# Fitting a nanobody to a bacterial sulfurtransferase

A surface that mixes greasy side chains with charged ones poses an awkward problem. Covering nonpolar groups is favorable, but covering a charge strips away its water, a cost that needs repaying. The helices and loops of this site on a bacterial sulfurtransferase present just such a mixture.

Target sequence: MAILDGGLGKWIAEQRPVESGWPAPPAGHFTARRGGMAVADKQQMLDNLSSRAAQVVDARSISRFTGDDPEPRPGMASGHIPGAVCLPYASLFAHDGTWHDREELRRRFIAAGVDLDRPVITTCGSGVTAADLLFALHLLGKQDVTLYDGSWSEWGADPATPKATGHA

Starting nanobody: QVQLQESGGGLVQAGGSLRLSCAVSGISSSRKPIYWYRQAPGKQRELVAIIYPGGETFYADSAKGRFTISRDNTKNTVYLQMDNLKPEDTAVYYCNANVREVEYWGQGTQVTVSS

Structure prediction before any mutation:
């Protein structure tokens, strides 16, 4: 019997009797869970480079994704995980800080290059704002979403991982 | 300039309750998502709950039904009410905000749940 309020007219997610946890991981993945959330590790992300089982969506700014801006932490490569697409987490929200509605969210994911019928892994700089992408996809009813919480702080710091620059 | 400061942790017996506070300064807590995370010794940090500017909330499975995140805009403070606490809830609890891709974390508040 929990009640939501505040921006309720735009979106009601938490009231749900059904909102118990994160979506199940994509088929064929081993994923550790933390707090009920499907999480990928670095090795699963490396395997995904060739398998392409899931689409990688990066919540960082476009300029960090392309490599045009350096990472804020020293010792990190610029760029993104090869094959990833970029949807900056700030673009999920309207000017007043509330979520865009479902139709607008769907349009933004599609415009970023996401096929909403395929599995998605969300990532970002440190793993925090990737949760916002995952929650947005959950709002759209998408179940096959996994979080790479190591994110760029892990991937960009490892000299052995491949990196790409530019757009997609 | 942006600062978050947690308080309200402590020692409590299983089945008890605590309310954590995250005092926010340098930004309005009503204009950015505010996150609660926790980290037990030797474990990775895990998300507990989120409150978004529009009032939408999210809870990890481990928290759902027992924890409630809320915001008092007049005090620029976000709360985590934790009920029916279990020994597995023992951790340092952190609040976090992201502003222009810079992460701001509090220093954390210890919650210890004894059996």
């Amino acid at each position: 019997m929990a009640i939501l309020d505040g921006g309720l007219g735009k979106w009601i997610a938490e009231q749900r009797p059904v909102e118990s946890g994160w979506p199940a991981p994509p088929a064929g993945h081993f994923t550790a869970r933390r707090g009920g959330m499907a999480v990928a590790d670095k090795q699963q992300m490396l395997d995904n480079l060739s398998s392409r089982a899931a689409q990688v969506v990066d919540a960082r700014s476009i300029s960090r994704f392309t490599g045009d801006d350096p990472e804020p932490r020293p010792g990190m490569a610029s760029g993104h995980i090869p094959g990833a697409v970029c949807l900056p987490y700030a673009s999920l929200f309207a000017h007043d800080g509330t979520w865009h509605d479902r139709e607008e969210l769907r349009r933004r994911f599609i415009a970023a290059g996401v096929d909403l019928d395929r599995p998605v892994i969300t990532t970002c700089g440190s793993g925090v704002t990737a949760a916002d992408l995952l929650f947005a996809l959950h709002l759209l009813g998408k179940q096959d979403v996994t979080l790479y919480d190591g994110s760029w702080s892990e991937w960009g710091a490892d000299p052995a991982t491949p990196k790409a620059t530019g757009h997609a | 300039q942006v600062q978050l400061q947690e308080s309200g942790g402590g020692l409590v017996q299983a089945g008890g309750s605590l309310r954590l506070s995250c005092a926010v300064s340098g930004i309005s807590s009503s204009r950015k998502p505010i996150y609660w995370y926790r980290q037990a010794p030797g474990k990775q940090r895990e998300l507990v709950a989120i409150i978004y500017p529009g009032g939408e909330t999210f809870y990890a499975d481990s928290a759902k039904g027992r924890f409630t995140i809320s915001r008092d805009n007049t005090k620029n403070t976000v709360y985590l009410q934790m009920d029916n606490l279990k020994p597995e809830d023992t951790a340092v609890y952190y609040c976090n905000a992201n502003v222009r891709e810079v992460e701001y974390w509090g220093q954390g508040t210890q919650v210890t749940v004894s059996s």

All structures and binding effects here are computed, and would take experiments to confirm. Residues are numbered sequentially along each chain, not by an antibody scheme. Each design is compared with the baseline, the best design so far, and its substitutions carry forward only if it becomes the new baseline.

## Y52D+F58L

Owing to Y52D+F58L, both in CDR2, the complex is predicted to weaken. The binder's Tyr52 lies against target Phe93, Trp99 and Phe135 and hydrogen-bonds to Asp132. Aspartate keeps only the Phe135 contact, and the nanobody binds in a different orientation. Binder Leu58 adds target Gly35, Met37 and His138 to its predecessor's contact with Phe135, apparently without compensating.

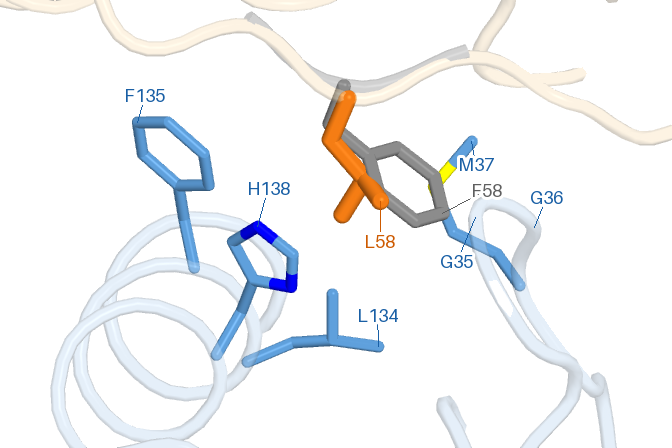
F58L near target Met37, Phe135 and His138, with the old binder laid onto the new pose, the old side chain gray, the new one orange and target residues blue. The close-ups each come from a single predicted structure, whose polar contacts are dashed; the discussion ignores those that don't recur across predictions.

## Y52R+Y59F

The verdict on Y52R+Y59F is sharply reduced predicted binding. Arginine replaces the ring facing the target's aromatic cluster, while binder Tyr59, which touches target Glu14, loses its hydroxyl. No reliable arrangement of the complex emerges, so contacts cannot tell us which change matters.

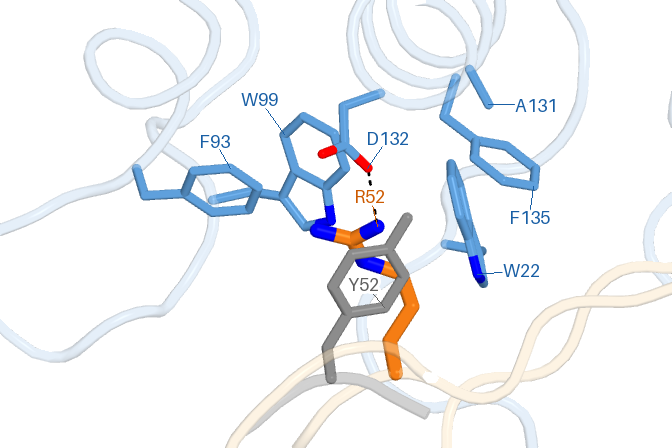
Y52R beside target Phe93, Trp99, Asp132 and Phe135.

## Y35K

When Y35K is introduced into the baseline, predicted binding improves greatly. In CDR1, Tyr35 rests against target Val128 and hydrogen-bonds to Asp132. Lysine still touches Val128, adds a hydrogen bond to its backbone and forms a salt bridge with Asp132.

Lysine probably suits this spot because its hydrocarbon stem can cover the valine while its charged tip pairs with the acid. The nanobody shifts, losing hydrogen bonds from CDR3 to target Tyr89 and Ser126, but this design becomes the baseline.

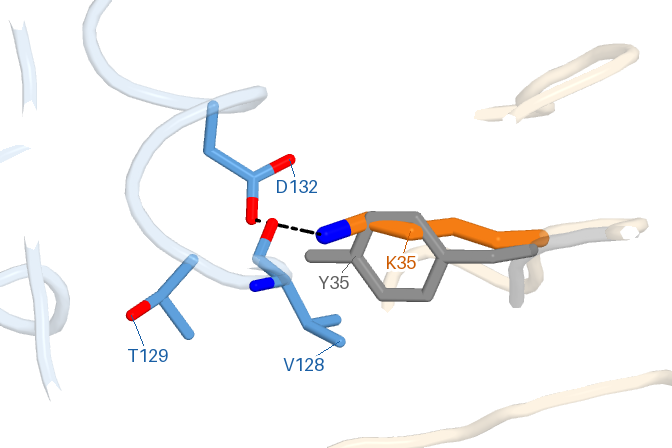
Y35K with target Val128, Thr129 and Asp132.

## F58W+Y59P

With F58W+Y59P, the modelled complex strengthens. Binder Trp58 keeps phenylalanine's contact with target Phe135 and also reaches Met37, plausibly burying more nonpolar surface. Binder position 59 has no lasting contact before or after, though proline may stiffen the backbone.

As the nanobody resettles, its Arg45 forms a salt bridge with target Asp149 and its Glu103 regains the hydrogen bond to target Ser126. Neither substitution can take sole credit, and both join the baseline.

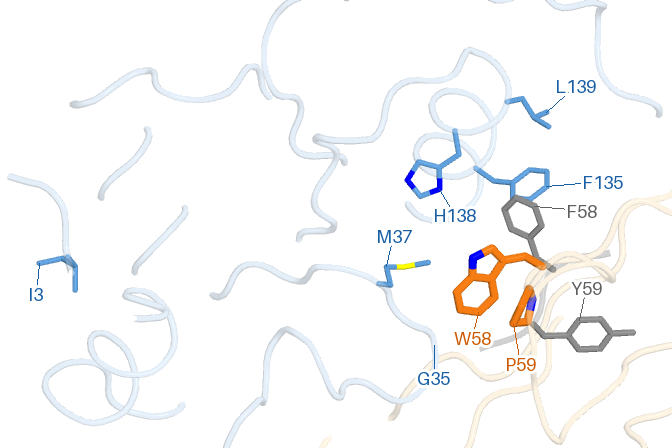
F58W+Y59P with target Met37, Phe135 and His138.

## R31K+G54E

For R31K+G54E, the computed verdict is much poorer binding. Binder Arg31 hydrogen-bonds to the backbone of target His95 and touches Asp96, while binder Gly54 grazes target Thr98. The variant has no dependable binding geometry. Lysine's shorter reach could be responsible, as could putting a charged side chain where glycine has none.

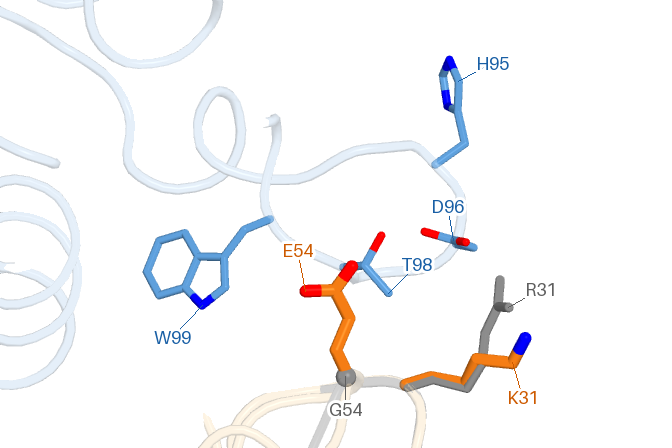
R31K+G54E laid onto the earlier pose, near target His95, Asp96 and Thr98.

## G54D+N96S

Introducing G54D+N96S greatly weakens predicted binding. An acid again replaces the binder's Gly54, and serine shortens Asn96, a CDR3 residue that leans on target Val128. The nanobody cannot be placed with confidence. Position 54 may need glycine's flexibility, but paired changes leave that unproven.

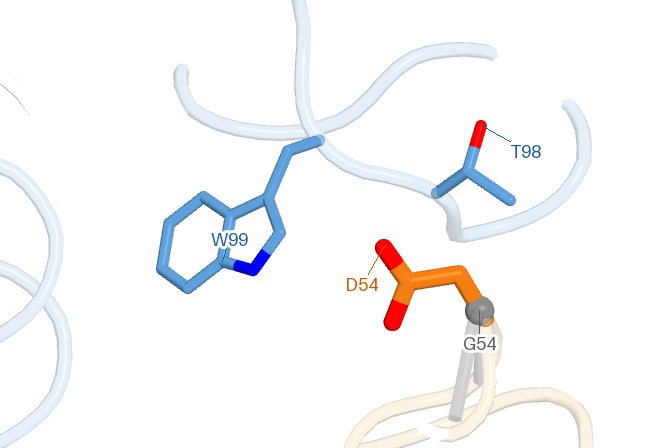
G54D laid onto the earlier pose, beside target Thr98 and Trp99.

## N96S+E101L

Owing to N96S+E101L, the complex is expected to be far weaker. Binder Glu101 hydrogen-bonds to target Ser61 and forms a salt bridge with Arg64, and a leucine side chain can do neither. However, N96S is present again and no trustworthy structure results, so the cause remains open.

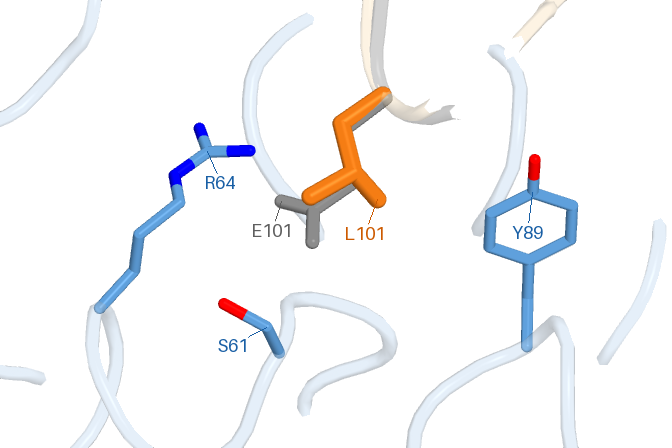
E101L laid onto the earlier pose, near target Ser61, Arg64 and Tyr89.

## K35R+Y52R

The verdict on K35R+Y52R is a large drop in predicted binding. In the baseline, binder Lys35 and Tyr52 both engage target Asp132. Two bulky, positive arginines might crowd and repel each other there, although there is no credible pose in which to check this.

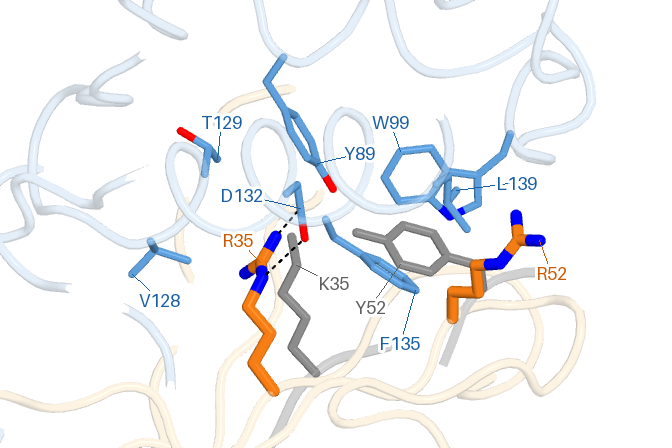
K35R+Y52R with target Trp99, Val128, Asp132 and Phe135.

## N98V+R100N

When N98V+R100N enters CDR3, modelled binding improves. Binder Asn98 touches target Tyr89 and Thr129 and hydrogen-bonds to the tyrosine. Valine gives up that bond but nestles against both residues and Val128, while a shift lets the backbone of binder Glu101 bond to target Tyr89.

Binder position 100 only brushes that tyrosine in either form. Better nonpolar packing is therefore a plausible explanation, though the substitutions are not tested separately. Both carry forward into the baseline.

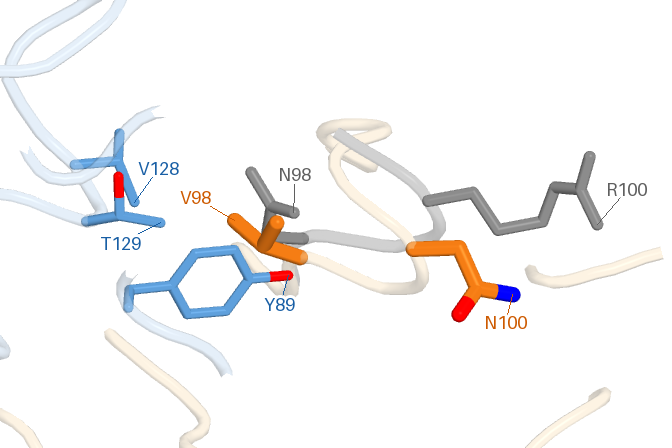
N98V+R100N with target Tyr89, Val128 and Thr129.

## E103W

With E103W, the predicted complex weakens severely. In CDR3, Glu103 hydrogen-bonds to target Ser126, whereas tryptophan simply rests on neighboring Gly125. The nanobody moves, and its Arg31 loses hold of target His95 and Asp96. A large ring seems to fit this polar spot poorly, with consequences elsewhere in the interface.

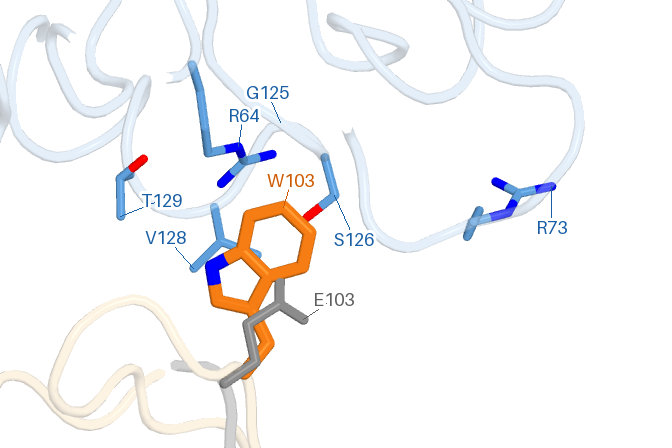
E103W near target Gly125, Ser126 and Val128.

## R31K+K35W

The computed verdict on R31K+K35W is greatly reduced binding. Binder Trp35 still touches target Val128 and Asp132, but without lysine's salt bridge or hydrogen bond. Binder Lys31 merely skims target Gly97, abandoning arginine's contacts with His95 and Asp96. Both CDR1 positions lose polar interactions, and either loss could contribute.

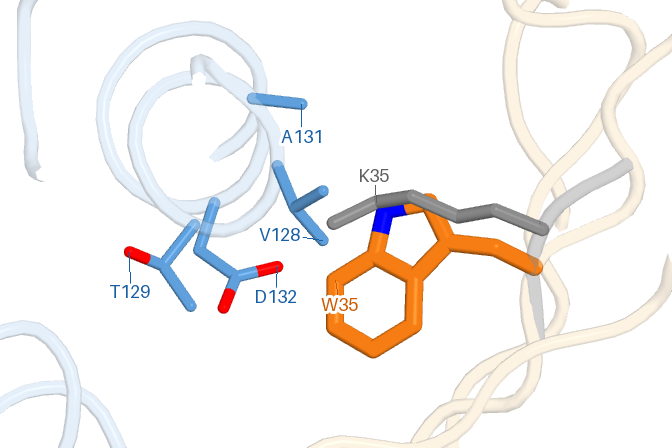
K35W beside target Val128, Ala131 and Asp132.

## E101F

When E101F is introduced, predicted binding is essentially unchanged. Binder position 101 loses its hydrogen bond to target Ser61 and its salt bridge with Arg64. The new ring instead lies against target Arg60, Ser61, Pro88, Tyr89 and Ala90, and the backbone bond to Tyr89 survives.

Packing appears to offset the polar losses, which suggests that the missing salt bridge alone does not explain N96S+E101L. The baseline keeps glutamate.

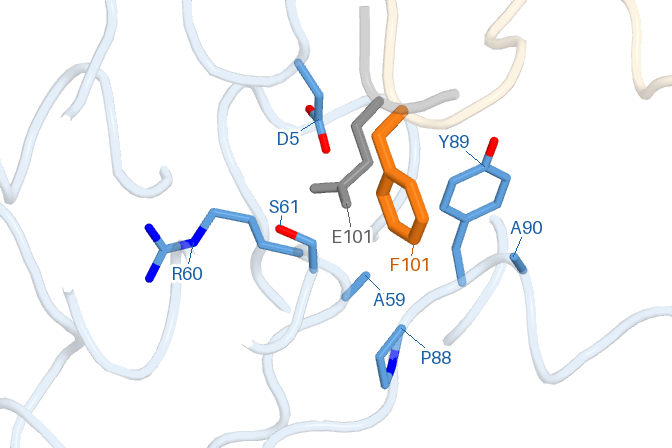
E101F among target Arg60, Ser61, Pro88 and Tyr89.

## Y52F+E56D

Owing to Y52F+E56D, the modelled complex weakens. Binder Phe52 preserves tyrosine's packing but has no hydroxyl to bond with target Asp132. Shortening binder Glu56 to aspartate keeps target Phe135 within reach and loses Trp99. Either trim may matter, as may the accompanying shift, which breaks binder Arg31's bond to target His95.

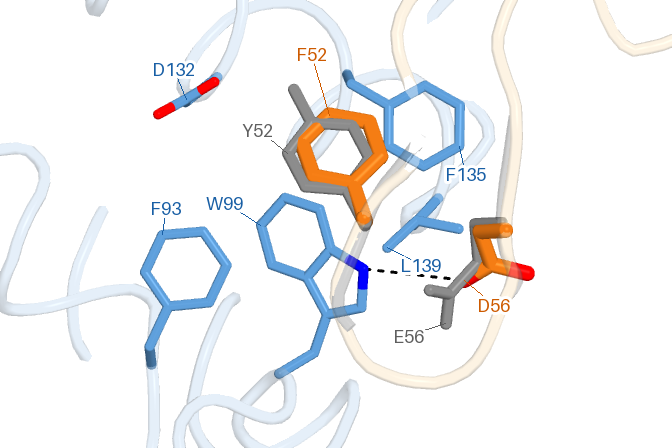
Y52F+E56D near target Trp99, Asp132 and Phe135, with the old binder laid onto the new pose.

## R31Y+Y52L

For R31Y+Y52L, the verdict is lower predicted affinity. Binder Tyr31 trades arginine's hold on target His95 and Asp96 for glancing contacts with Phe93, Gly97 and Trp99. Binder Leu52 touches target Phe135 and Leu139, leaving Phe93, Trp99 and Asp132 behind. The binder's Lys35 and Tyr37 also slip off target Val128, so the cost may be spread widely.

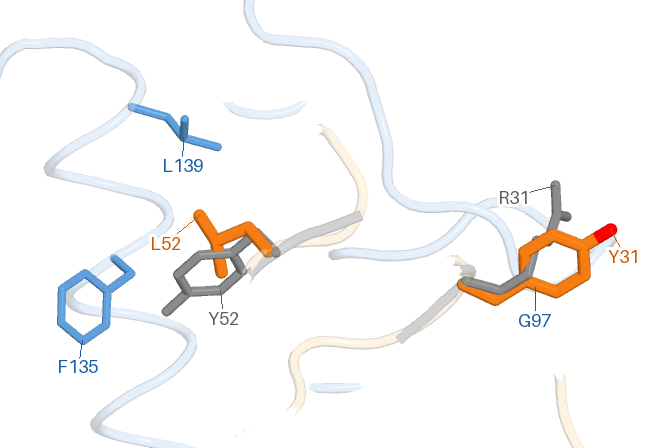
R31Y+Y52L near target Gly97, Phe135 and Leu139, with the old binder laid onto the new pose.

## Y52R

Introducing Y52R alone weakens computed binding dramatically. Arginine reaches target Trp99, Phe135 and Leu139 but loses tyrosine's contacts with Phe93 and Asp132. Despite its charge, it forms no salt bridge with that acid. The binder's Arg31 and Lys35 also lose their bonds to the target backbone.

Tyrosine's shape and hydroxyl thus seem more useful here than a positive charge. This substitution could also account for the earlier paired designs containing it.

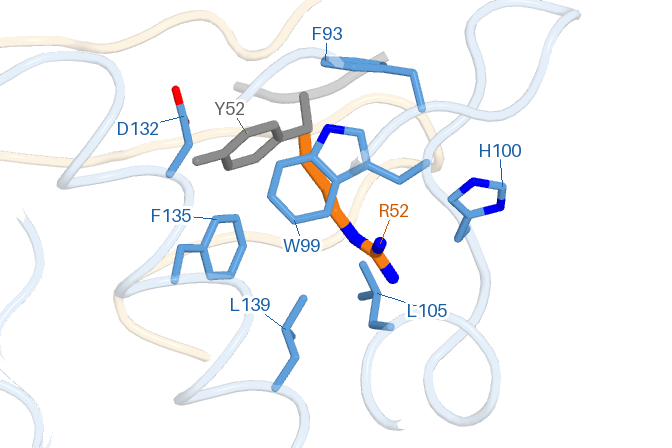
Y52R with target Phe93, Trp99, Asp132, Phe135 and Leu139.

## Y52G+W58F

With Y52G+W58F, the complex is predicted to become much weaker. Binder Gly52 retains only a faint touch on target Phe135. Binder Phe58 loses tryptophan's current contacts with target Trp22 and Gly35, settling among Gly36, Met37, Leu134, Phe135 and His138. CDR1 again loses bonds to the target backbone. Removing the tyrosine ring is a likely cause, though its effect is not isolated.

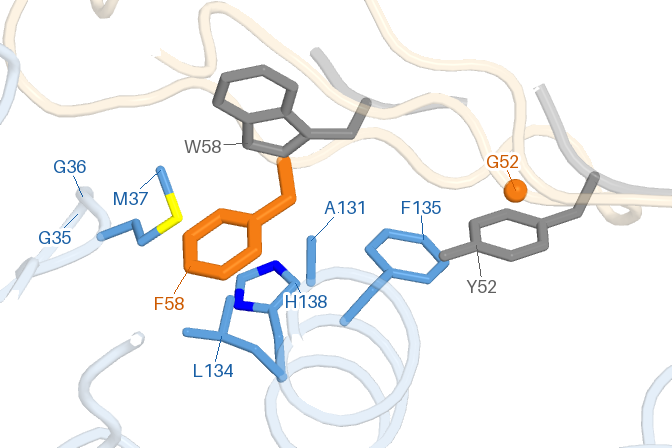
Y52G+W58F with target Met37, Leu134, Phe135 and His138.

## The resulting nanobody

The best design carries Y35K+F58W+Y59P+N98V+R100N. It is predicted to bind far better than the starting nanobody, with a confidently modelled interface.

Final sequence: QVQLQESGGGLVQAGGSLRLSCAVSGISSSRKPIKWYRQAPGKQRELVAIIYPGGETWPADSAKGRFTISRDNTKNTVYLQMDNLKPEDTAVYYCNAVVNEVEYWGQGTQVTVSS

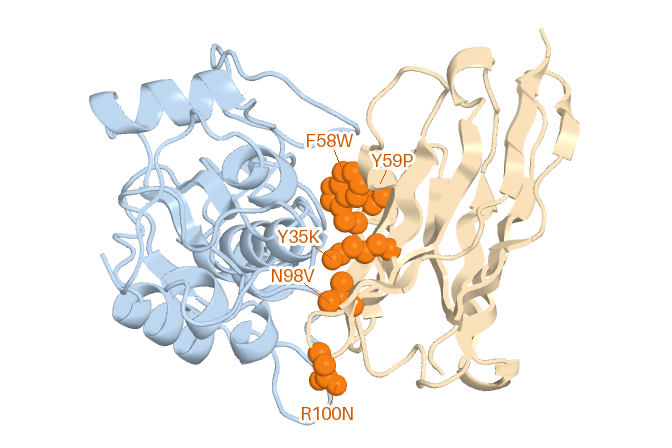
The whole final complex, with the target pale blue, the binder pale orange and side chains that differ from the start as orange spheres.

## What this target wants

The predictions favor a binder that meets target Asp132 with polar groups while covering its nonpolar neighbors. Binder Lys35 supplies the salt bridge and engages target Val128. Binder Tyr52 supplies a hydrogen bond and a ring against target Phe93, Trp99 and Phe135.

Around that core, they favor nonpolar packing from the binder's large Trp58 and compact Val98, each supported only alongside its partner substitution. Binder Arg31 and Glu103 provide hydrogen bonds to target loops, while position 101 accepts either glutamate's polar contacts or phenylalanine's packing.

The clearest things to avoid in the binder are arginine at 52 and tryptophan at 103, each predicted to be very costly alone. Every other replacement of Tyr52, Lys35, Arg31, Gly54 or Asn96 also fares worse, though only in pairs. Acids at 54 and serine at 96 therefore call for caution, with their individual effects still unknown.